Engineer: The surface this antibody Fv covers combines strands, loops and the C-terminal helix of an anti-sigma B factor antagonist from Mucilaginibacter. Numbering is sequential along each chain.

The target is: MINIYKEDDANLLLNLDIQDANMGHADEFKAELTRLFDTHQRKKLILNFAHVQYIDSSFLGALVSVLKYVISFKSDIVLVGLRKDIHNLFALIRLDKVFKIYENFNEALA

The starting design is: VH: QVQLQESGPGLVKPSQTLSLTCSFSGFSLSTYSNAVGWIRQPSGKGLEWLAHIKYYDRKNYNPSLKSRLTISKDTSKNQVSLKITSVTAADTAVYFCAHRKNDITVFDYWGQGTLVTVSS VL: DIQMTQSTSSLSASVGDRVTITCRASQSVKVAVNWYQQKPGKAVKLLIYYIDYLQSGVPSRFSGSGSGTDYTLTISSLQQEDFATYFCQQSLRLPFTFGQGTKLEIK

Backbone model:
């Protein structure tokens, strides 16, 4: 469900290829994202949500869990491509204070 | 299939306002993934990015021309407009509009261009 | 502003040649480098984006490479239809900027 789009010396650019980021995907997402982080020199993760139309609390919990893990290695998860309703949800529950959010990969890399 | 076409006045006198229209098909600016940009090319010279407009009326301008540029959209007509005020001979160029992917910021489909000459 | 410099303004080559066009950025643009082809009287065509991804419909003889400040476009076996002007472009920071172009001519 997570495809590597591009990698440079400091960043791993990832596409999340699901529309419904729900409880059914949460455990697999956590495992796959953690594996990609661990097997790619623990680079900063830039995760593209452009295809995600729905997200629930279980998936958000998985995402936050991976963030805590990568921060312990002094790395980060950066989000791009959040649709307006999903960005508004992040703001409502204050996850916009926790994650760095940019419009696209180029802005996140700048 | 994505298509774009520029239309403009052909000839503009110095100090006037240049108005350009980009008509497009095959995508919508109501969709987050799409943007339209304007790029120009003076005769025998390189390409210069001018502006782009995105979903939610987000827009950016080249700082060197920012005070003279206005970009706008009409999503229902699939059109984007560019205005350049106070034109001089330096604004003589072929003007292109292009579709821009928002997520990777690349101009993947271009119009054929329209020549604008600024001459008294 | 990030300046993109194509040191060669024109190249002469023959059909079947391997051609390399270079581009240098005034500072690192990371992966945000694209290559375009322009022929007289035709729309500009995207060839390569993010250093080395081929745009749909672009022949596999085109390839890109580079890192940091130095980027290249390679045509492995030049065809008649490849005689054109080639531009690199950075899309990391506003304003987006293009190289001045490299014109590829028939020898």
């Amino acid at each position: 469900m997570i495809n590597i789009y591009k990698e440079d010396d400091a960043n791993l650019l990832l596409n999340l290829d699901i529309q419904d980021a729900n409880m059914g995907h949460a455990d697999e997402f956590k495992a796959e994202l953690t594996r990609l982080f661990d097997t790619h020199q623990r680079k900063k993760l830039i995760l593209n949500f452009a295809h995600v139309q729905y997200i629930d609390s279980s998936f958000l919990g998985a995402l936050v869990s991976v963030l805590k893990y990568v921060i312990s290695f002094k790395s980060d998860i950066v989000l791009v491509g959040l649709r307006k309703d999903i960005h508004n949800l992040f703001a409502l529950i204050r996850l916009d204070k926790v994650f760095k959010i940019y419009e696209n990969f180029n802005e996140a890399l700048a | 299939q994505v298509q774009l076409q520029e239309s403009g006045p052909g000839l503009v006198k110095p100090s006037q306002t240049l108005s350009l229209t980009c008509s497009f098909s095959g995508f919508s600016l109501s969709t987050y993934s799409n943007a339209v940009g304007w790029i120009r090319q003076p005769s025998g010279k390189g390409l210069e990015w001018l502006a782009h407009i995105k979903y939610y009326d987000r827009k950016n301008y080249n700082p060197s021309l920012k005070s003279r540029l206005t970009i706008s959209k009409d999503t229902s007509k699939n059109q984007v407009s560019l205005k350049i005020t106070s034109v001089t001979a330096a604004d003589t160029a072929v003007y292109f509009c292009a579709h821009r992917k928002n997520d990777i910021t690349v101009f993947d489909y271009w119009g054929q261009g329209t020549l604008v000459t600024v001459s008294s | 502003d990030i300046q993109m410099t194509q040191s060669t303004s024109s190249l002469s080559a023959s059909v079947g040649d391997r051609v390399t066009i270079t581009c240098r950025a005034s500072q690192s643009v990371k992966v945000a480098v694209n290559w375009y082809q322009q022929k007289p009287g035709k729309a500009v065509k995207l060839l390569i984006y993010y250093i080395d991804y081929l745009q749909s419909g672009v022949p596999s003889r085109f390839s890109g490479s580079g890192s940091g400040t130095d980027y290249t476009l390679t045509i492995s076996s030049l065809q008649q239809e490849d005689f054109a002007t080639y531009f690199c472009q950075q899309s990391l920071r506003l304003p987006f900027t293009f190289g001045q172009g490299t014109k590829l001519e028939i020898k």

Analyst: All structures and binding effects here are computed predictions, not measurements. VH starts out around target Lys84 and Glu103 to Glu107, while VL covers target Tyr5, Lys6, Asn106, Leu109 and Ala110. Each step is compared with the template, the best design so far.

Engineer: What does VH D103L do in CDR-H3?

Analyst: It is predicted to boost binding greatly, and it enters the template. Aspartate offers only a backbone-to-backbone hydrogen bond with target Phe105. Leucine keeps that bond and also packs against target Asn48 and Phe105, so this patch probably suits a nonpolar side chain better than a charge.

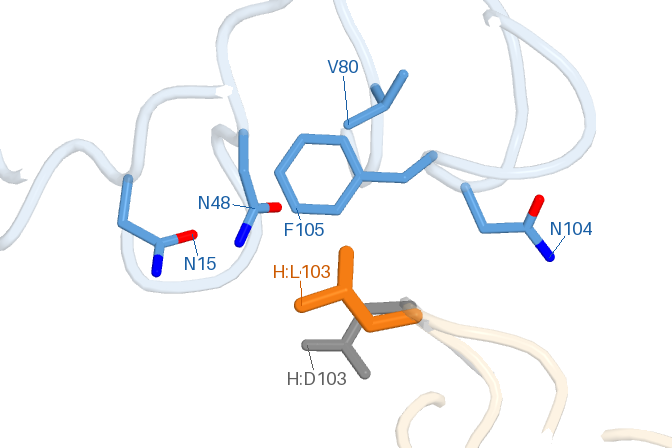
VH D103L near target Asn48 and Phe105, with the old side chain gray, the new one orange and target residues blue. Here and below, any dashes link polar atoms that lie close in one sampled model; a bond that most other predictions lack is treated as absent in the text.

Engineer: And VL Y53S, in CDR-L2?

Analyst: The predicted effect is negative. Tyrosine lies against target Tyr5 and Lys6 and hydrogen-bonds to the Tyr5 backbone, whereas serine only bonds to Lys6. VL Val31 also loses its packing against that lysine, and VL Tyr50 its backbone bond to it.

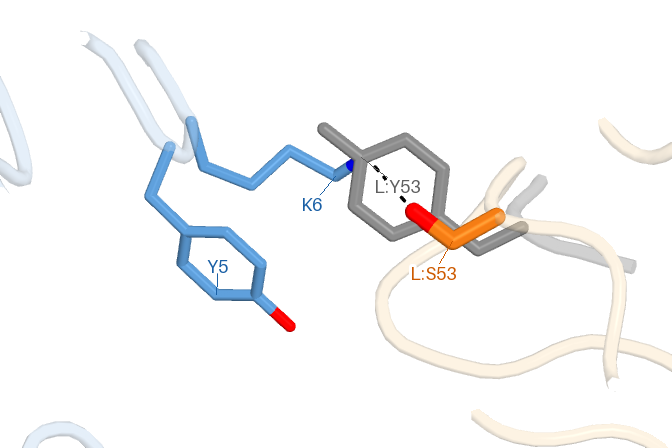
VL Y53S beside target Tyr5 and Lys6.

Engineer: How does VL S91Q fare in CDR-L3?

Analyst: It is predicted to be very harmful. Serine hydrogen-bonds to target Asn106 through both backbone and side chain. With glutamine there is no reliable model of the complex, perhaps because the longer side chain cannot fit so close.

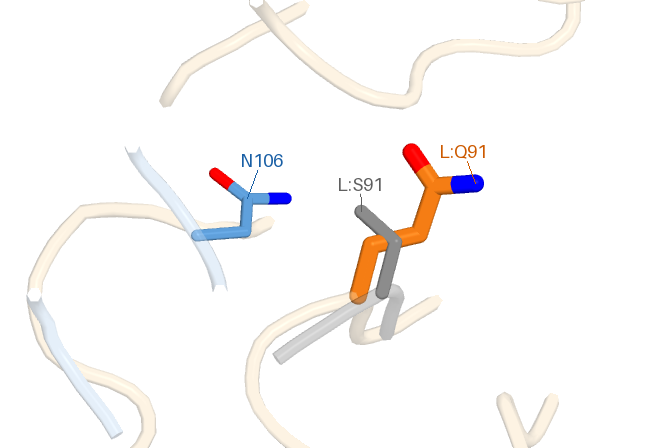
VL S91Q beside target Asn106.

Engineer: What about VH L103T?

Analyst: It is predicted to diminish binding, so leucine stays. Threonine retains the backbone bond and packing with target Phe105 but loses target Asn48. Leucine's longer nonpolar reach seems to matter.

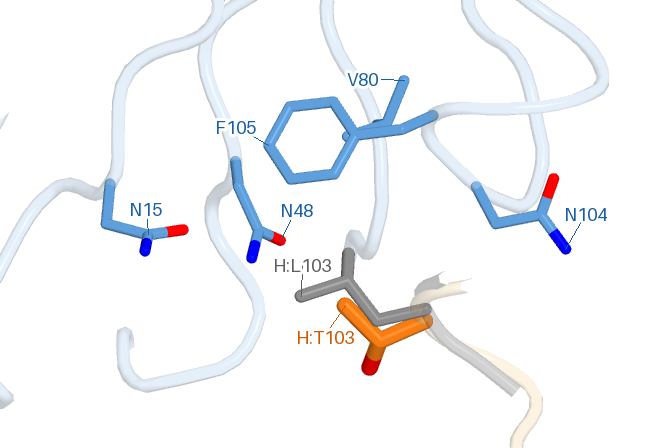
VH L103T near target Asn48 and Phe105.

Engineer: Suppose VH Y55K, R58S and I104L come together with VL R93T?

Analyst: The predicted effect is strongly negative. In the template, VH Tyr55 and Arg58 only graze target Glu103, VH Ile104 contacts target Tyr5 and Asn106, and VL Arg93 rests against target Ala110. The variant cannot be placed with confidence, and no single mutation can take the blame.

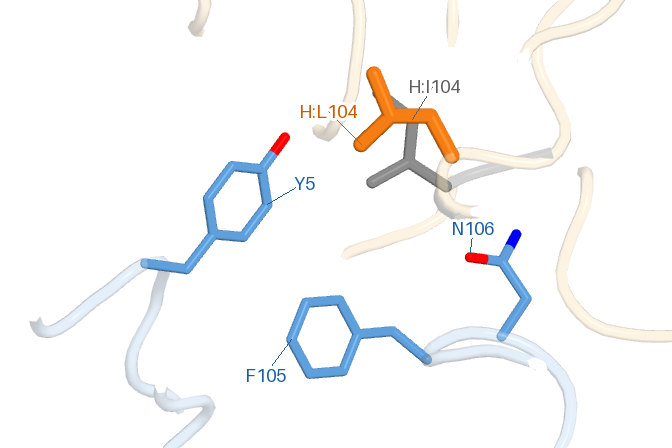
VH I104L overlaid on the template's pose, with target Tyr5, Phe105 and Asn106.

Engineer: And VH L103I with VL Y50F, Y53D and R93L?

Analyst: That set is predicted to diminish binding sharply. The Fv is modelled on a different surface. VH residue 103 leaves target Asn48 and Phe105 for Ser57, Leu60 and Leu95. VL residues 50 and 53 leave target Tyr5 and Lys6 for the area around Arg94 and Lys97, and VL residue 93 loses target Ala110. The new aspartate forms salt bridges, but these apparently do not make up for the original interface.

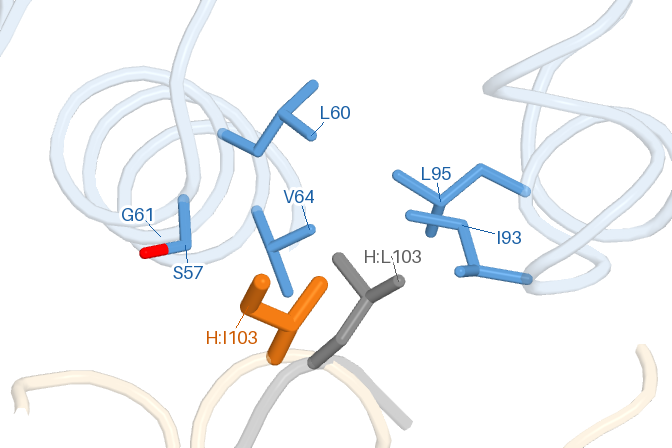
VH L103I with the template overlaid on the variant's pose, near target Ser57, Leu60 and Leu95.

Engineer: What happens with VL V31D in CDR-L1?

Analyst: It is predicted to be very harmful. Valine packs against target Lys6, while the aspartate variant has no dependable placement. An acid might seem suited to lysine, but target Asp8 and Leu109 are also near, so repulsion and lost nonpolar contact are plausible causes.

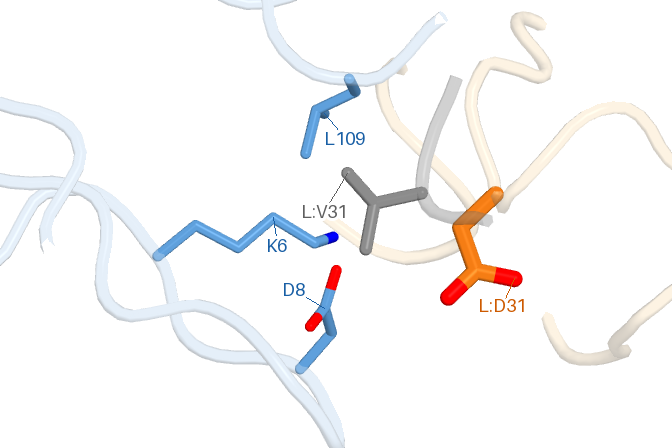
VL V31D among target Lys6, Asp8 and Leu109.

Engineer: How about VH I104M in CDR-H3?

Analyst: The predicted effect is large and negative. Isoleucine sits against target Tyr5, with its backbone bonded to target Asn106, and methionine leaves the binding mode uncertain. Both are hydrophobic, so isoleucine's branched shape may be what counts.

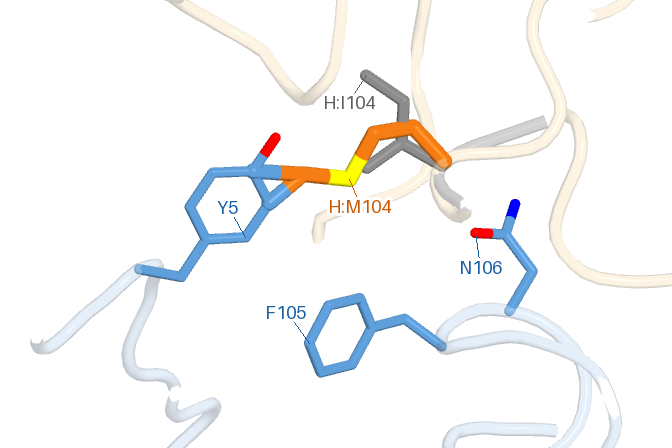
VH I104M near target Tyr5, Phe105 and Asn106.

Engineer: What of VH Y32T and L103I, plus VL Y50V and R93A?

Analyst: Together they are predicted to diminish binding greatly. In the template, VH Tyr32 meets target Ala50, VH Leu103 meets Asn48 and Phe105, VL Tyr50 bridges Tyr5, Lys6 and Asn106, and VL Arg93 meets Ala110. No trustworthy complex emerges once all four change, and their effects cannot be separated.

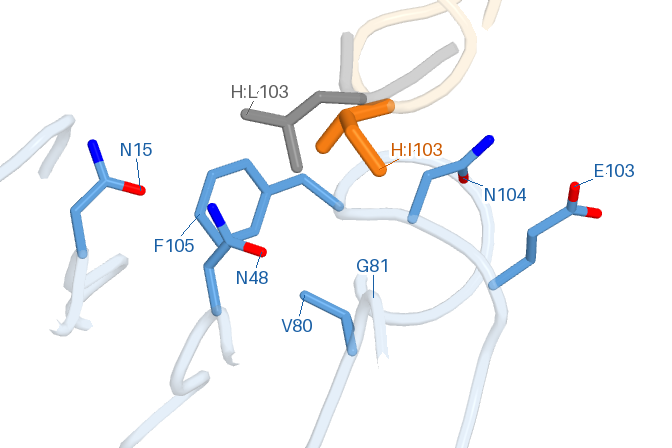
VH L103I overlaid on the template's pose, near target Asn48 and Phe105.

Engineer: What does the framework mutation VL Y49M do?

Analyst: It is predicted to be highly harmful. Tyrosine only brushes target Tyr5, yet methionine leaves the Fv without a convincing placement. The contacts do not explain this, though the ring might support the neighboring loops.

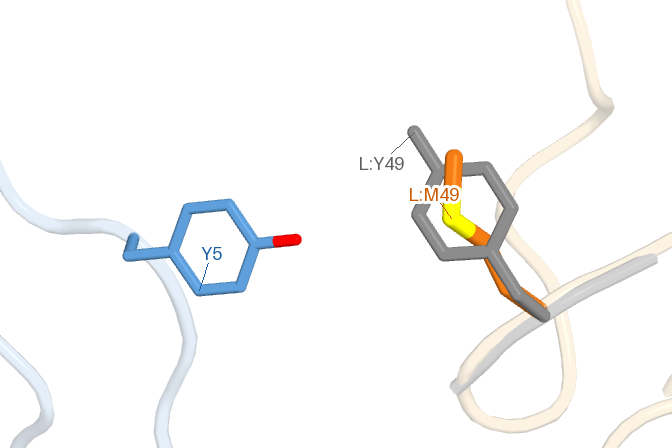
VL Y49M overlaid on the template's pose, beside target Tyr5.

Engineer: And VH T105W, in CDR-H3?

Analyst: Its predicted effect is strongly negative. Threonine hydrogen-bonds to target Asn104 and packs against Asn106. Tryptophan touches both and Glu107, and bonds to Asn106 through its backbone, but the Asn104 bond disappears. So do the salt bridge from VH Lys54 to target Glu107 and the bond from VH Asn102 to target Glu103. The bulk probably disturbs this polar network.

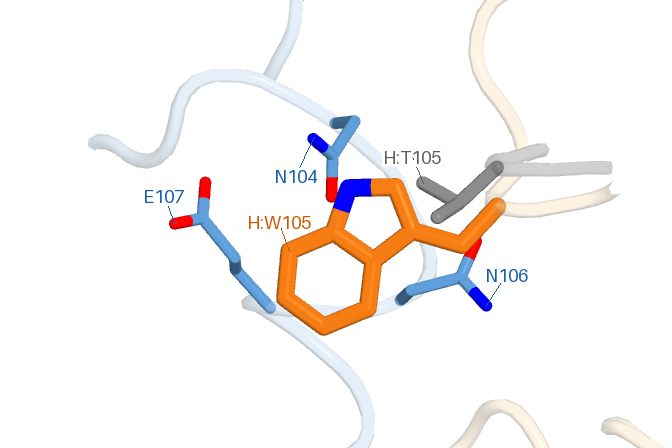
VH T105W with target Asn104, Asn106 and Glu107.

Engineer: How does VH Y56E fare in CDR-H2?

Analyst: It is predicted to diminish binding severely. Tyrosine lies against target Lys84, and the glutamate variant yields no credible complex. An opposite charge apparently cannot replace a ring resting along the lysine.

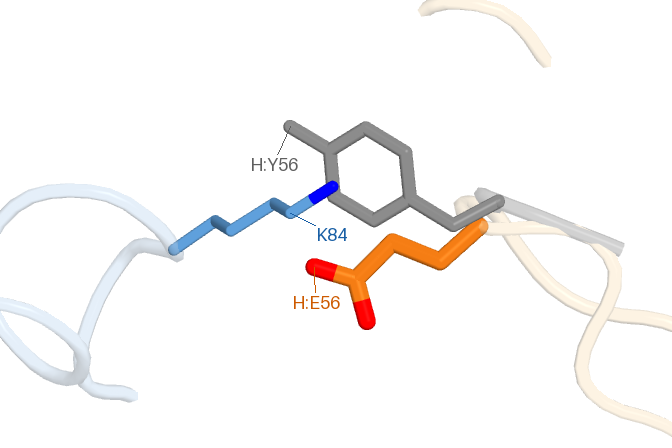
VH Y56E overlaid on the template's pose, beside target Lys84.

Engineer: And VH K54N, in the same loop?

Analyst: The predicted effect is positive, and the template takes it on. Lysine forms salt bridges with target Glu103 and Glu107. Asparagine hydrogen-bonds to Glu103, while VH Arg58 gains a salt bridge to Glu107. The shorter, neutral side chain may give that arginine access, leaving both acids with partners.

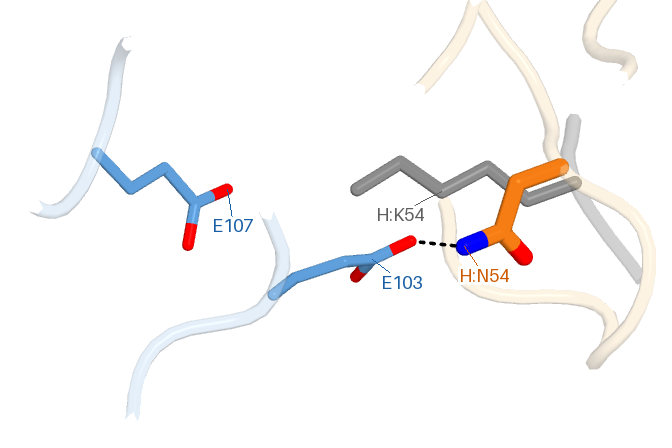
VH K54N with target Glu103 and Glu107.

Engineer: What does VL Y53S do on this template?

Analyst: Here it is predicted to be very harmful. Serine again trades tyrosine's contacts with target Tyr5 and Lys6 for a hydrogen bond to Lys6. VH shifts too: its Tyr32 and Leu103 gain contacts with target Ala50 but lose packing against target Gly81 and Phe105, respectively, and VH Ile104 loses its backbone bond to target Asn106.

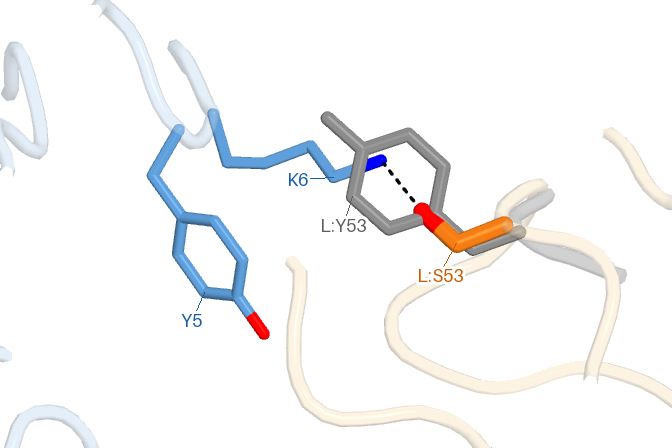
VL Y53S with target Tyr5 and Lys6.

Engineer: Suppose a step combines VH N54K and T105S with VL Y49V and Y50Q?

Analyst: A large negative effect is predicted, with no reliable bound arrangement. The set undoes the asparagine at target Glu103, trims the threonine at target Asn104 and Asn106, and removes both VL rings by target Tyr5. Losing the well-connected VL Tyr50 could be costly, but this step does not isolate it.

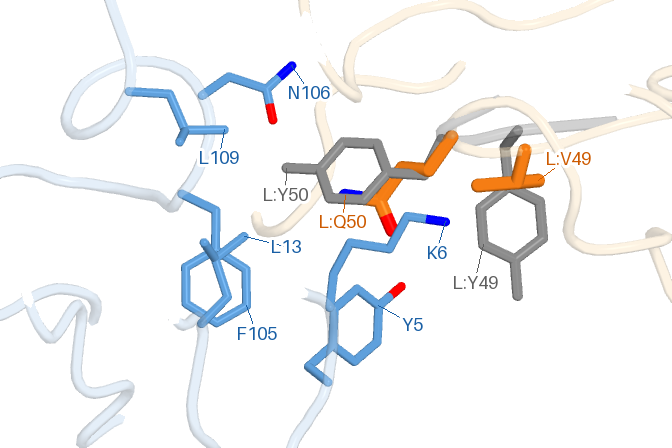
VL Y50Q and Y49V overlaid on the template's pose, near target Tyr5, Lys6 and Asn106.

Engineer: And VH S30T and T105S with VL V31I and Y53S?

Analyst: This combination is predicted to be helpful, and all four join the template. VL Ile31 keeps valine's contact with target Lys6 and also reaches Asp8 and Leu109. VH residue 30 has no stable target contact before or after. VH Ser105 keeps the packing against target Asn106 but drops the bond to Asn104, while VH Tyr32 gains packing against target Glu103. VL Ser53 again just bonds to target Lys6. Since Y53S alone is unfavorable on both earlier templates, its companions probably compensate. Isoleucine's reach is one candidate, though no mutation can be credited individually.

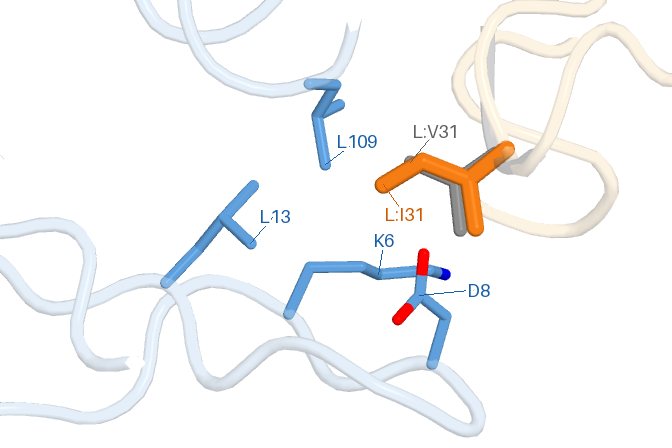
VL V31I among target Lys6, Asp8, Leu13 and Leu109.

Engineer: What about VH I104N?

Analyst: It is predicted to diminish binding. Packing against target Tyr5 becomes a hydrogen bond, and the backbone bond to target Asn106 survives. VH Leu103 picks up target Tyr5 and VH Ser105 bonds to target Asn104, but VH Tyr32 loses its packing against target Glu103. Taken with methionine, this suggests that both shape and nonpolar character matter here.

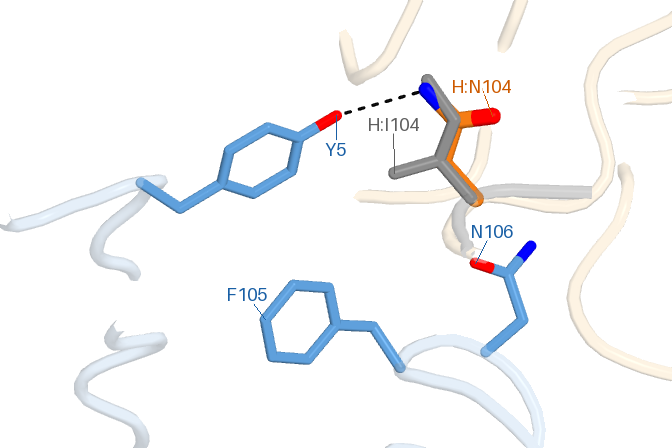
VH I104N near target Tyr5, Phe105 and Asn106.

Engineer: And VL L92Q, in CDR-L3?

Analyst: The predicted effect is negative. Leucine covers target Leu109 and Ala110, whereas glutamine bonds to the backbone of target Asn106. VL Lys30 also loses its bond to the target Leu109 backbone. This nonpolar end of the target seems to prefer a nonpolar partner.

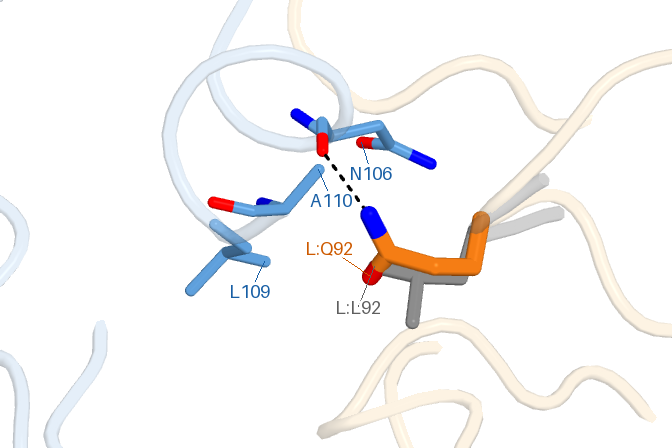
VL L92Q with target Asn106, Leu109 and Ala110.

Engineer: Which design ranks highest overall?

Analyst: The one carrying VH S30T, K54N, D103L and T105S with VL V31I and Y53S. It is predicted to bind far better than the start, with a confidently modelled interface.

Its sequence is: VH: QVQLQESGPGLVKPSQTLSLTCSFSGFSLTTYSNAVGWIRQPSGKGLEWLAHINYYDRKNYNPSLKSRLTISKDTSKNQVSLKITSVTAADTAVYFCAHRKNLISVFDYWGQGTLVTVSS VL: DIQMTQSTSSLSASVGDRVTITCRASQSVKIAVNWYQQKPGKAVKLLIYYIDSLQSGVPSRFSGSGSGTDYTLTISSLQQEDFATYFCQQSLRLPFTFGQGTKLEIK

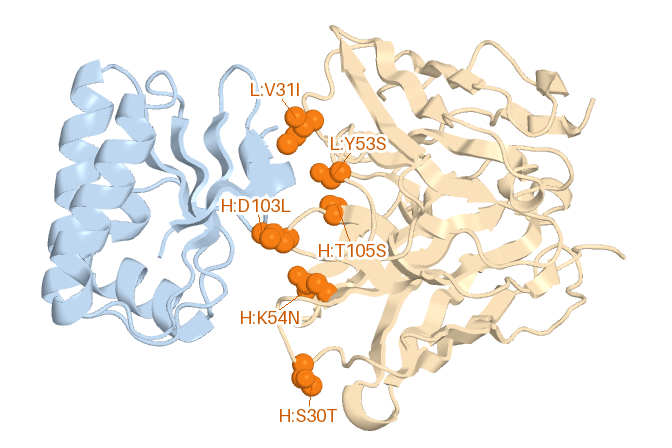
The whole final complex, with the target pale blue, the binder pale orange and side chains that differ from the start as orange spheres.

Engineer: So what does this target want from a binder?

Analyst: The predictions favor branched nonpolar side chains: VH Leu103 against target Asn48 and Phe105, VH Ile104 against target Tyr5, VL Leu92 over target Leu109 and Ala110, and isoleucine or valine at VL position 31 by target Lys6. They favor compact polar residues at VH positions 54 and 105 and VL position 91, facing target Glu103 to Asn106, with VH Arg58 pairing with the target's Glu103 and Glu107.

They also favor keeping VH Tyr56 and VL Tyr49, and probably VL Tyr50, which changes only in combinations. Serine at VL position 53 is favored only alongside other mutations. They argue against bulk near target Asn106, acids at VH positions 56 and 103 or VL position 31, and, as a lone change, trading snug packing for a hydrogen bond.